# Engineering an antibody against the protein Q58428

A histidine sits in a surface loop of the target, UniProt protein Q58428, offering a ring that can both pack against neighbours and form hydrogen bonds. The binder is an antibody Fv, numbered sequentially along each chain. All structures and outcomes here are computed, not measured in an experiment.

Target: SGGKDINYIEVNYEIKKGSLFPPGFVDCNENISYNDEVVLIKDDTFLGIGRALMSGFEMKKAKHGALVNIRNVKS

Starting design: VH: QITLKESGPTLVKPTQTLTLTCSFSGFSLTTSGMGVGWIRQPPGKALEWLALIDWDDDKYHTTSLKTRLTISKDTSKNQVVLTMTNMDPVDTATYYCAREYYDFWSGPYYFDYWGQGTTVTVSS VL: ELVLTQPPSVSAAPGQKVTISCSGSSSNIGNNYVSWYQQLPGTAPKLLIYENNKRPSGIPDRFSGSKSGTSATLGITGLQTGDEADYYCGTWDSYLSVYVFGGGTELTVL

This is the structural model for those sequences.
Amino acid sequence: SGGKDINYIEVNYEIKKGSLFPPGFVDCNENISYNDEVVLIKDDTFLGIGRALMSGFEMKKAKHGALVNIRNVKS
Amino acid sequence: QITLKESGPTLVKPTQTLTLTCSFSGFSLTTSGMGVGWIRQPPGKALEWLALIDWDDDKYHTTSLKTRLTISKDTSKNQVVLTMTNMDPVDTATYYCAREYYDFWSGPYYFDYWGQGTTVTVSS
Amino acid sequence: ELVLTQPPSVSAAPGQKVTISCSGSSSNIGNNYVSWYQQLPGTAPKLLIYENNKRPSGIPDRFSGSKSGTSATLGITGLQTGDEADYYCGTWDSYLSVYVFGGGTELTVL
Repeated sequence: SGGKDINYIEVNYEIKKGSLFPPGFVDCNENISYNDEVVLIKDDTFLGIGRALMSGFEMKKAKHGALVNIRNVKS
Repeated sequence: QITLKESGPTLVKPTQTLTLTCSFSGFSLTTSGMGVGWIRQPPGKALEWLALIDWDDDKYHTTSLKTRLTISKDTSKNQVVLTMTNMDPVDTATYYCAREYYDFWSGPYYFDYWGQGTTVTVSS
Repeated sequence: ELVLTQPPSVSAAPGQKVTISCSGSSSNIGNNYVSWYQQLPGTAPKLLIYENNKRPSGIPDRFSGSKSGTSATLGITGLQTGDEADYYCGTWDSYLSVYVFGGGTELTVL
């Protein structure tokens, strides 16, 4: 797939398996849908893979609750 | 010492609008991570979460009642107000306000302090 | 609508152990912290367990919480008649953007 159509989520910290909460979120592809596979990045570096717990549009405004189930972290 | 107390009418007629006030002390809604929520409990039935307002003035409402609920705050008075339109006898319940504490970095939130509740009866 | 499912009632003799389950989904229990609330007859609910398994000050260690997958469990050992109450699980649901309580479990100590 092309770079702009990737289901990316930009984060501000080095992630671990578990849940991404709003303070760690920076930006994302707003077209992500609930339950999509997503790639987590920081400073254009791939960090891991997760599953969306809401749409990308909702992620951009969420203040409560986990945004992503982080399933795999690059070692 | 953290306390919350509900106030408002105890009897309303069907179709009327209910306005409840939560007055609290010992914390401020200007503090990051603080919120106040409303929960009701019909006689003999389960707890039902209704609405929440946080320090950043973000508001959340239970889906089934979203069009009937309005929640607001006055941070200078340490008050949160819930308004519920078009009351019906099935809305008879004890209404609680409770503090939600939210840890931004780890993500936990829970209702750690509750008011005593106020019973609202909806009847002709 | 009950997003979180609990048994309606449980019972056991004084001194015994019970567990109360709470079943949900990945958007709630699976990825968000679970709390448990105790409601003694005629009183407001009280926080019993937070962050899945932590106890507030004043809650004895015979109350415990755990979570596996999309299910959470409250454990109570050394049952006392004063434990007769309704117990509710609660958590945030990320997909629905609401807080949800379970339907409650009535504990009877016989």

Initially, heavy-chain D54, Y60 and Y109 and light-chain W92 surround this histidine, target H64. Heavy-chain D56 forms a salt bridge with target K63, while heavy-chain F104 and W105 rest against target P23.

## Heavy-chain P to Y at position 108, Y to A at 110 and Y to I at 113

The prediction is that these mutations weaken binding slightly. None of these CDR-H3 positions touches the target steadily before or after, so contacts do not explain the loss. The starting design stays.

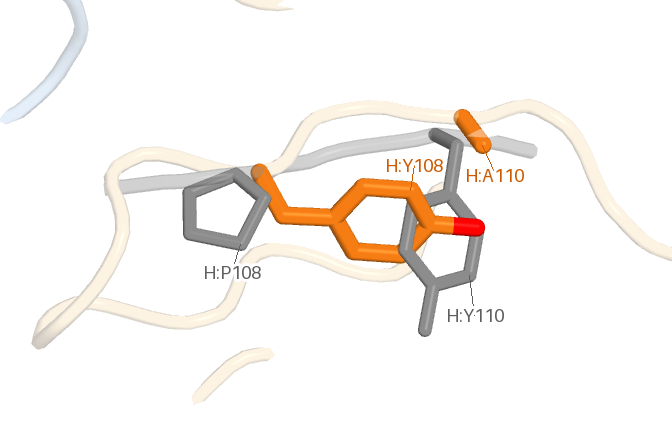
Heavy-chain P to Y at 108 and Y to A at 110, with old side chains gray and new ones orange; target residues, blue elsewhere, are too distant to draw. Throughout, dashed lines are the polar contacts of just the one model drawn; some don't hold up in repeat predictions, and the text doesn't count them.

## Heavy-chain Y to I at position 102 and W to F at 105; light-chain Y to M at 33, W to Y at 92 and Y to W at 95

The change replaces five aromatic residues, and its predicted effect is a looser hold. Heavy-chain I102 and light-chain Y92 lack their predecessors' hydrogen bonds to the backbone of target K63 and H64, respectively. Heavy-chain residue 105 moves from target P23 to Y13. These losses may outweigh new contacts elsewhere, though no mutation is isolated. The variant is set aside.

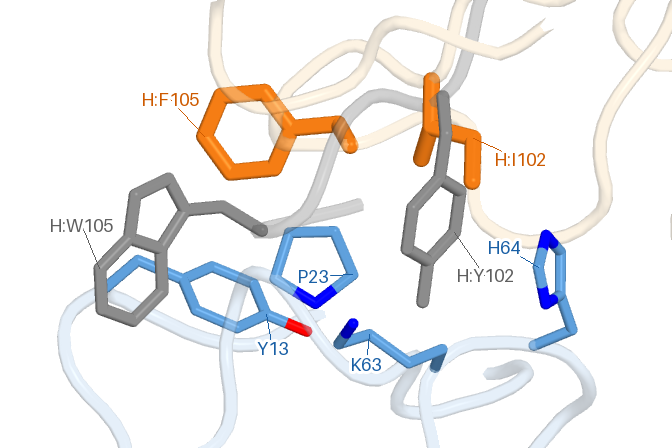
Heavy-chain Y to I at 102 and W to F at 105, overlaid on the new pose, with target Y13, P23, K63 and H64.

## Heavy-chain D to W at position 54, Y to V at 60 and S to L at 106; light-chain N to V at 31 and Y to W at 95

The modelled interaction with this variant suffers greatly. Valine side chains cannot reproduce the hydrogen bonds from heavy-chain Y60 (CDR-H2) to target H64 or from light-chain N31 (CDR-L1) to target S19. However, the variant cannot be placed reliably on the target, so the cause remains uncertain. The starting design stays.

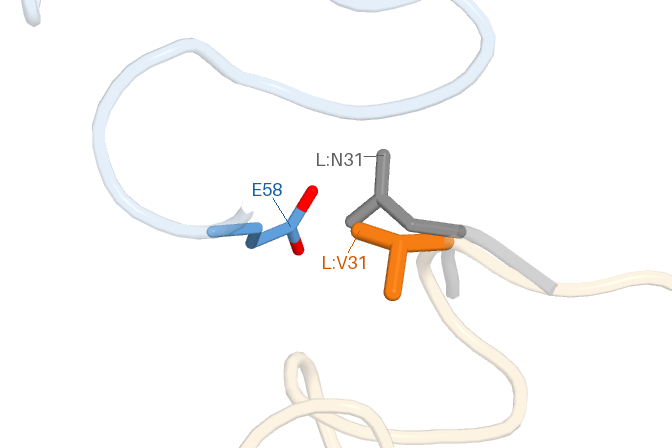
Light-chain N to V at 31, overlaid on the new pose, with target E58.

## Heavy-chain P to S at position 108, Y to D at 109, Y to A at 110 and Y to I at 113; light-chain G to E at 30

These mutations are expected to make a tighter binder than the best design so far. Heavy-chain Y109 lies against target H64 and G65, whereas D109 only grazes H64, and heavy-chain E100 gains a hydrogen bond to that histidine. Light-chain E30 brushes target N69. Acidic surroundings may suit the histidine, but the credit belongs to the group, and all five mutations carry forward.

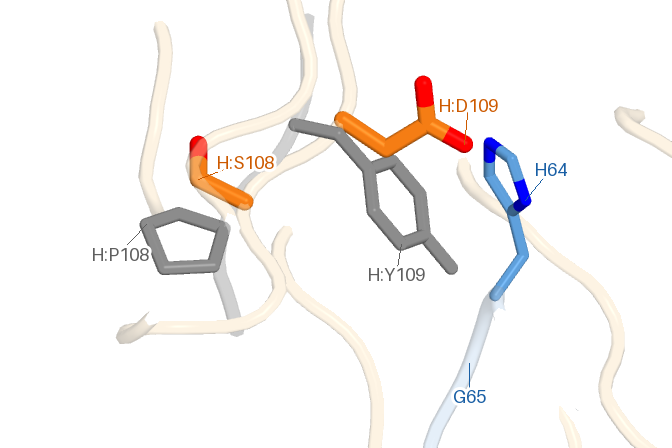
Heavy-chain Y to D at 109 and P to S at 108, with target H64 and G65.

## Heavy-chain F to G at position 104; light-chain W to L at 92 and Y to F at 95

The expectation is that these mutations weaken binding greatly. Without its ring, heavy-chain residue 104 almost loses target P23. In CDR-L3, light-chain L92 keeps target H64 but loses G65, while light-chain F95 keeps target Y34 but loses a backbone hydrogen bond to target L53. Reduced aromatic packing is a plausible cause. None is kept.

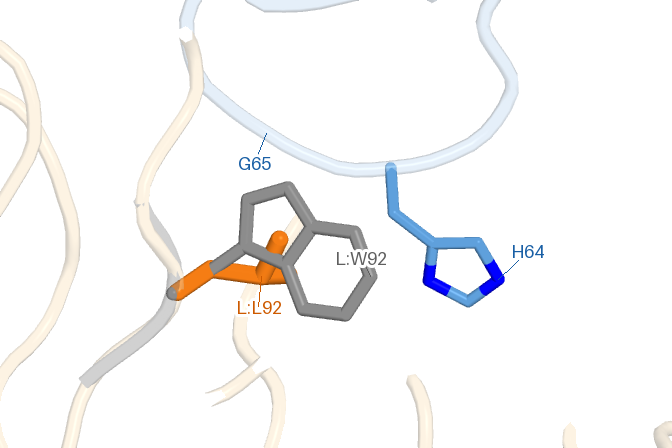
Light-chain W to L at 92, with target H64 and G65.

## Heavy-chain Y to S at position 60; light-chain S to Y at 26, N to L at 31 and S to A at 94

The computed effect of this change is a much looser hold. Heavy-chain residue 60 leaves target H64, and light-chain residues 31 and 94 lose their hydrogen bonds to target S19 and A66, respectively. The binder shifts, and heavy-chain D56 and D58 lose their salt bridges to target K63. New contacts, including light-chain Y26 against target Y34, apparently cannot compensate. The variant is dropped.

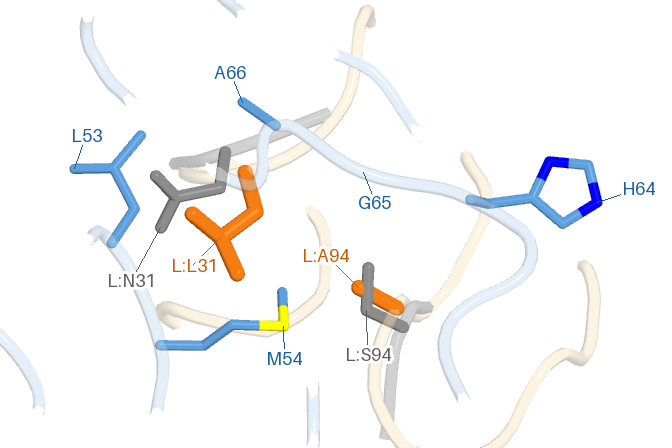
Light-chain N to L at 31 and S to A at 94, overlaid on the new pose, with target L53, M54, H64, G65 and A66.

## Light-chain E to D at position 51, S to T at 94 and S to R at 97

The predicted interaction suffers greatly. Light-chain T94 retains the hydrogen bond to the target A66 backbone and adds packing against target L53 and M54. Light-chain R97 just reaches target E58, and light-chain D51, in CDR-L2, makes no lasting contact. These contacts do not explain the loss. The variant is discarded.

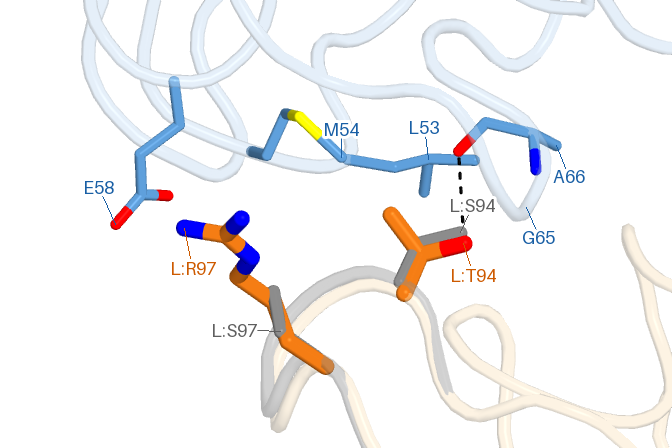
Light-chain S to T at 94 and S to R at 97, with target L53, M54, E58, G65 and A66.

## Heavy-chain D to E at position 109; light-chain E to D at 51, S to R at 97 and V to A at 98

These mutations are predicted to make a tighter binder than the best design so far. One carbon longer than aspartate, heavy-chain E109 packs against target H64 and hydrogen-bonds to it, while heavy-chain Y60 loses its own bond there. Light-chain R97 forms a salt bridge with E58 in a target helix. Either gain could contribute, and all four mutations carry forward.

Light-chain D51 and R97 also appear in the preceding variant, which casts suspicion on its threonine.

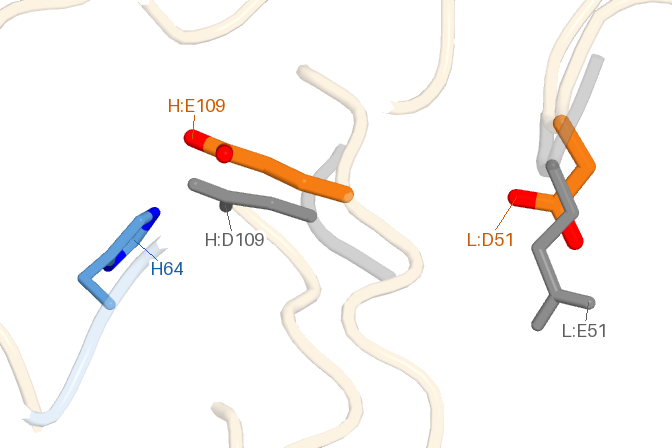
Heavy-chain D to E at 109 and light-chain E to D at 51, with target H64.

## Heavy-chain W to R at position 105 and E to D at 109

The prediction is that this pair weakens binding. Heavy-chain R105 only skims target P23, heavy-chain F104 loses its packing against target P22 and P23, and heavy-chain D109 lacks the hydrogen bond to target H64. A flat aromatic face probably suits proline better than a flexible, charged side chain, though either mutation could be responsible. Neither is kept.

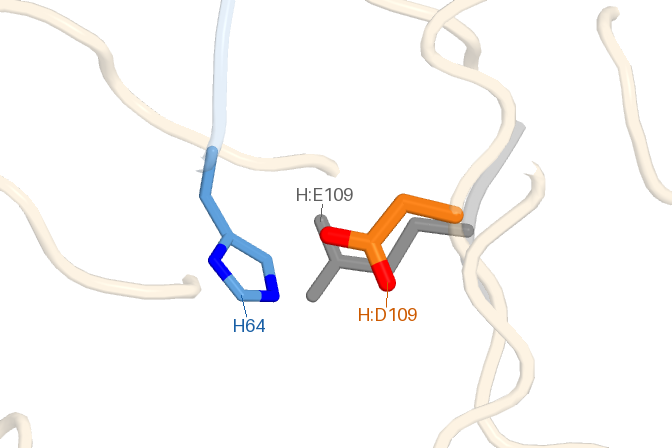
Heavy-chain E to D at 109, with target H64.

## Heavy-chain E to Q at position 109; light-chain L to K at 96

With this change, the modelled hold is about the same. Heavy-chain Q109 scarcely meets target H64, but heavy-chain Y60 regains its hydrogen bond there, perhaps compensating. Light-chain residue 96 has no stable target contact in either form. The best design so far stands.

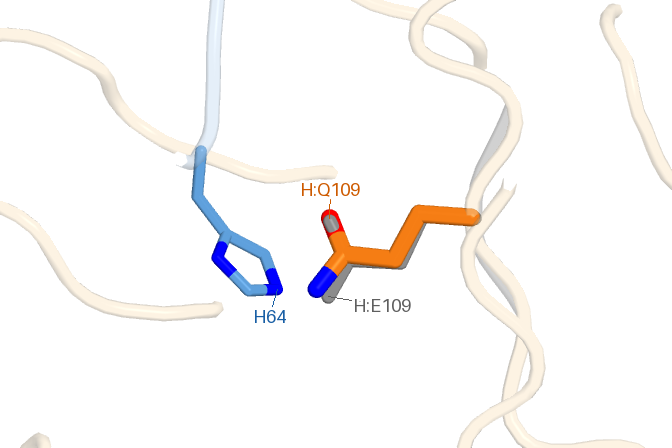
Heavy-chain E to Q at 109, with target H64.

## Heavy-chain F to Y at position 104

The computed interaction benefits slightly. This CDR-H3 ring still covers target P22 and P23 and now also reaches target K63. The added hydroxyl plausibly extends the contact surface without sacrificing proline packing. The gain comes despite light-chain R97 lying near the similarly charged target K61, and the mutation carries forward.

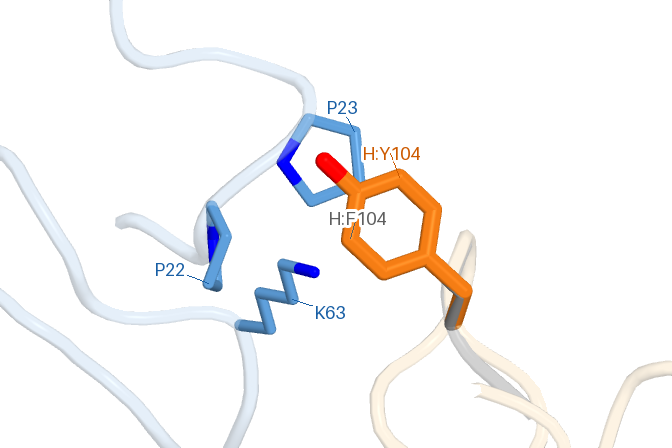
Heavy-chain F to Y at 104, with target P22, P23 and K63.

## Heavy-chain Y to F at position 104 and E to D at 109; light-chain S to Y at 35

These mutations are expected to make a looser binder than the best design so far. Heavy-chain F104 retains only a glancing contact with target P23, and heavy-chain D109 hydrogen-bonds to target H64 without packing against it. Light-chain Y35 adds no steady contact. Thinner packing may explain the loss, and the variant is dropped.

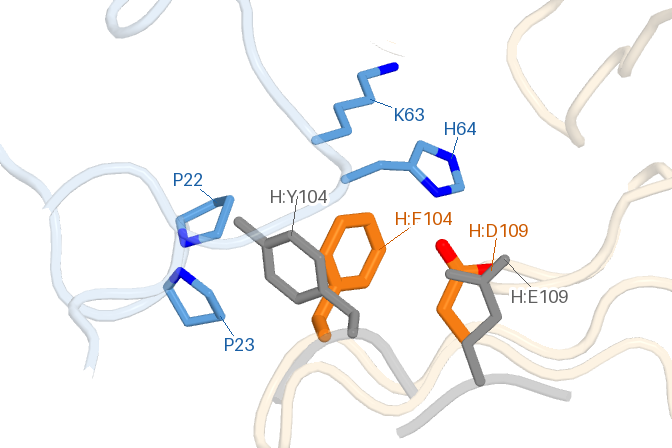
Heavy-chain Y to F at 104 and E to D at 109, with target P22, P23, K63 and H64.

## Heavy-chain Y to F at position 104; light-chain L to K at 96

The expectation is that this pair weakens binding slightly. Heavy-chain F104 keeps both target prolines but loses target K63, while light-chain K96 again makes no steady contact. This fits a small advantage for tyrosine, which is retained.

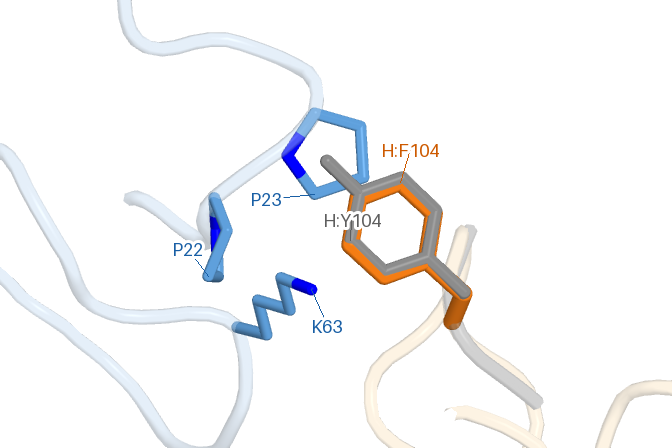
Heavy-chain Y to F at 104, with target P22, P23 and K63.

## Heavy-chain Y to F at position 104, S to Y at 108 and E to D at 109

The predicted effect of this change is a far looser hold. Heavy-chain F104 packs against target P23 alone, and heavy-chain D109 hardly reaches target H64. Heavy-chain Y108 has no lasting target contact. Its bulk might disturb CDR-H3, but contacts alone do not explain so large a loss. Nothing carries forward.

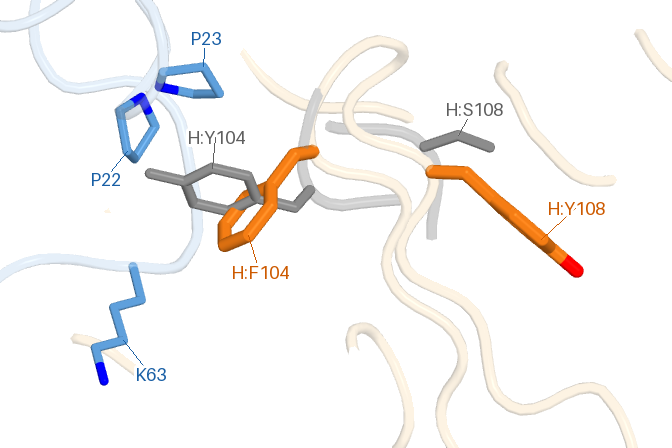
Heavy-chain Y to F at 104 and S to Y at 108, with target P22, P23 and K63.

## Heavy-chain Y to F at position 104, G to A at 107 and E to D at 109

The modelled interaction suffers slightly. Heavy-chain F104 gives up target K63, and heavy-chain D109 lacks the hydrogen bond to target H64. The methyl group of heavy-chain A107 may offset some of this, since alanine rests against target F21, which glycine merely brushes. The variant is not kept.

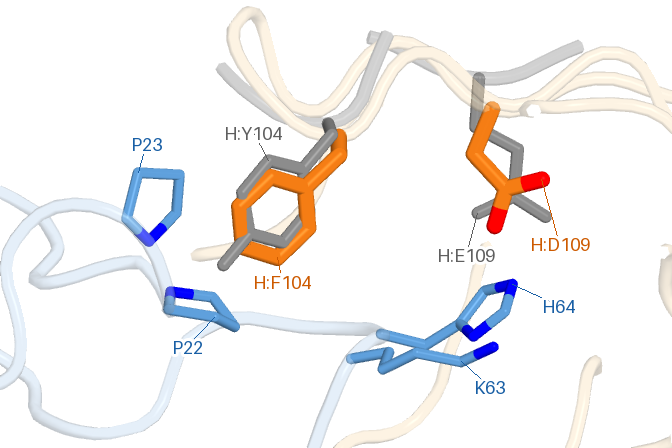
Heavy-chain Y to F at 104 and E to D at 109, with target P22, P23, K63 and H64.

## The resulting design

The overall best is the variant made by heavy-chain F to Y at position 104: VH: QITLKESGPTLVKPTQTLTLTCSFSGFSLTTSGMGVGWIRQPPGKALEWLALIDWDDDKYHTTSLKTRLTISKDTSKNQVVLTMTNMDPVDTATYYCAREYYDYWSGSEAFDIWGQGTTVTVSS VL: ELVLTQPPSVSAAPGQKVTISCSGSSSNIENNYVSWYQQLPGTAPKLLIYDNNKRPSGIPDRFSGSKSGTSATLGITGLQTGDEADYYCGTWDSYLRAYVFGGGTELTVL

It carries heavy-chain Y104, S108, E109, A110 and I113 with light-chain E30, D51, R97 and A98. It is predicted to bind far better than the starting design, and its interface is modelled with confidence.

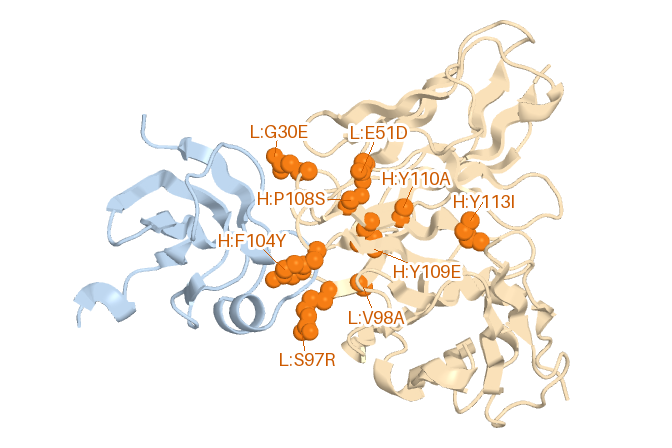
The final complex, with the target pale blue, the binder pale orange and side chains that differ from the start as orange spheres.

## What this target wants from a binder

The predictions favor acidic and aromatic side chains around the target's K63 and H64. Heavy-chain D56 and D58 pair with the lysine, while heavy-chain Y60, Y102 and E109 and light-chain W92 enclose the histidine. Glutamine also appears tolerable at heavy-chain 109. Against the target prolines, they favor aromatic rings at heavy-chain 104 and 105. Tyrosine's slight edge at 104 is the only preference tested alone.

On the light chain, the favored designs keep small polar residues: N31 for target S19, and N32 and S94 for the target A66 backbone. Light-chain Y95 covers target Y34, and light-chain R97 offers a positive charge to target E58.

Although the evidence comes from combined mutations, the predictions argue against stripping the interface's aromatic rings, replacing light-chain N31 or S94, shortening heavy-chain E109 to aspartate, or placing tyrosine at heavy-chain 108.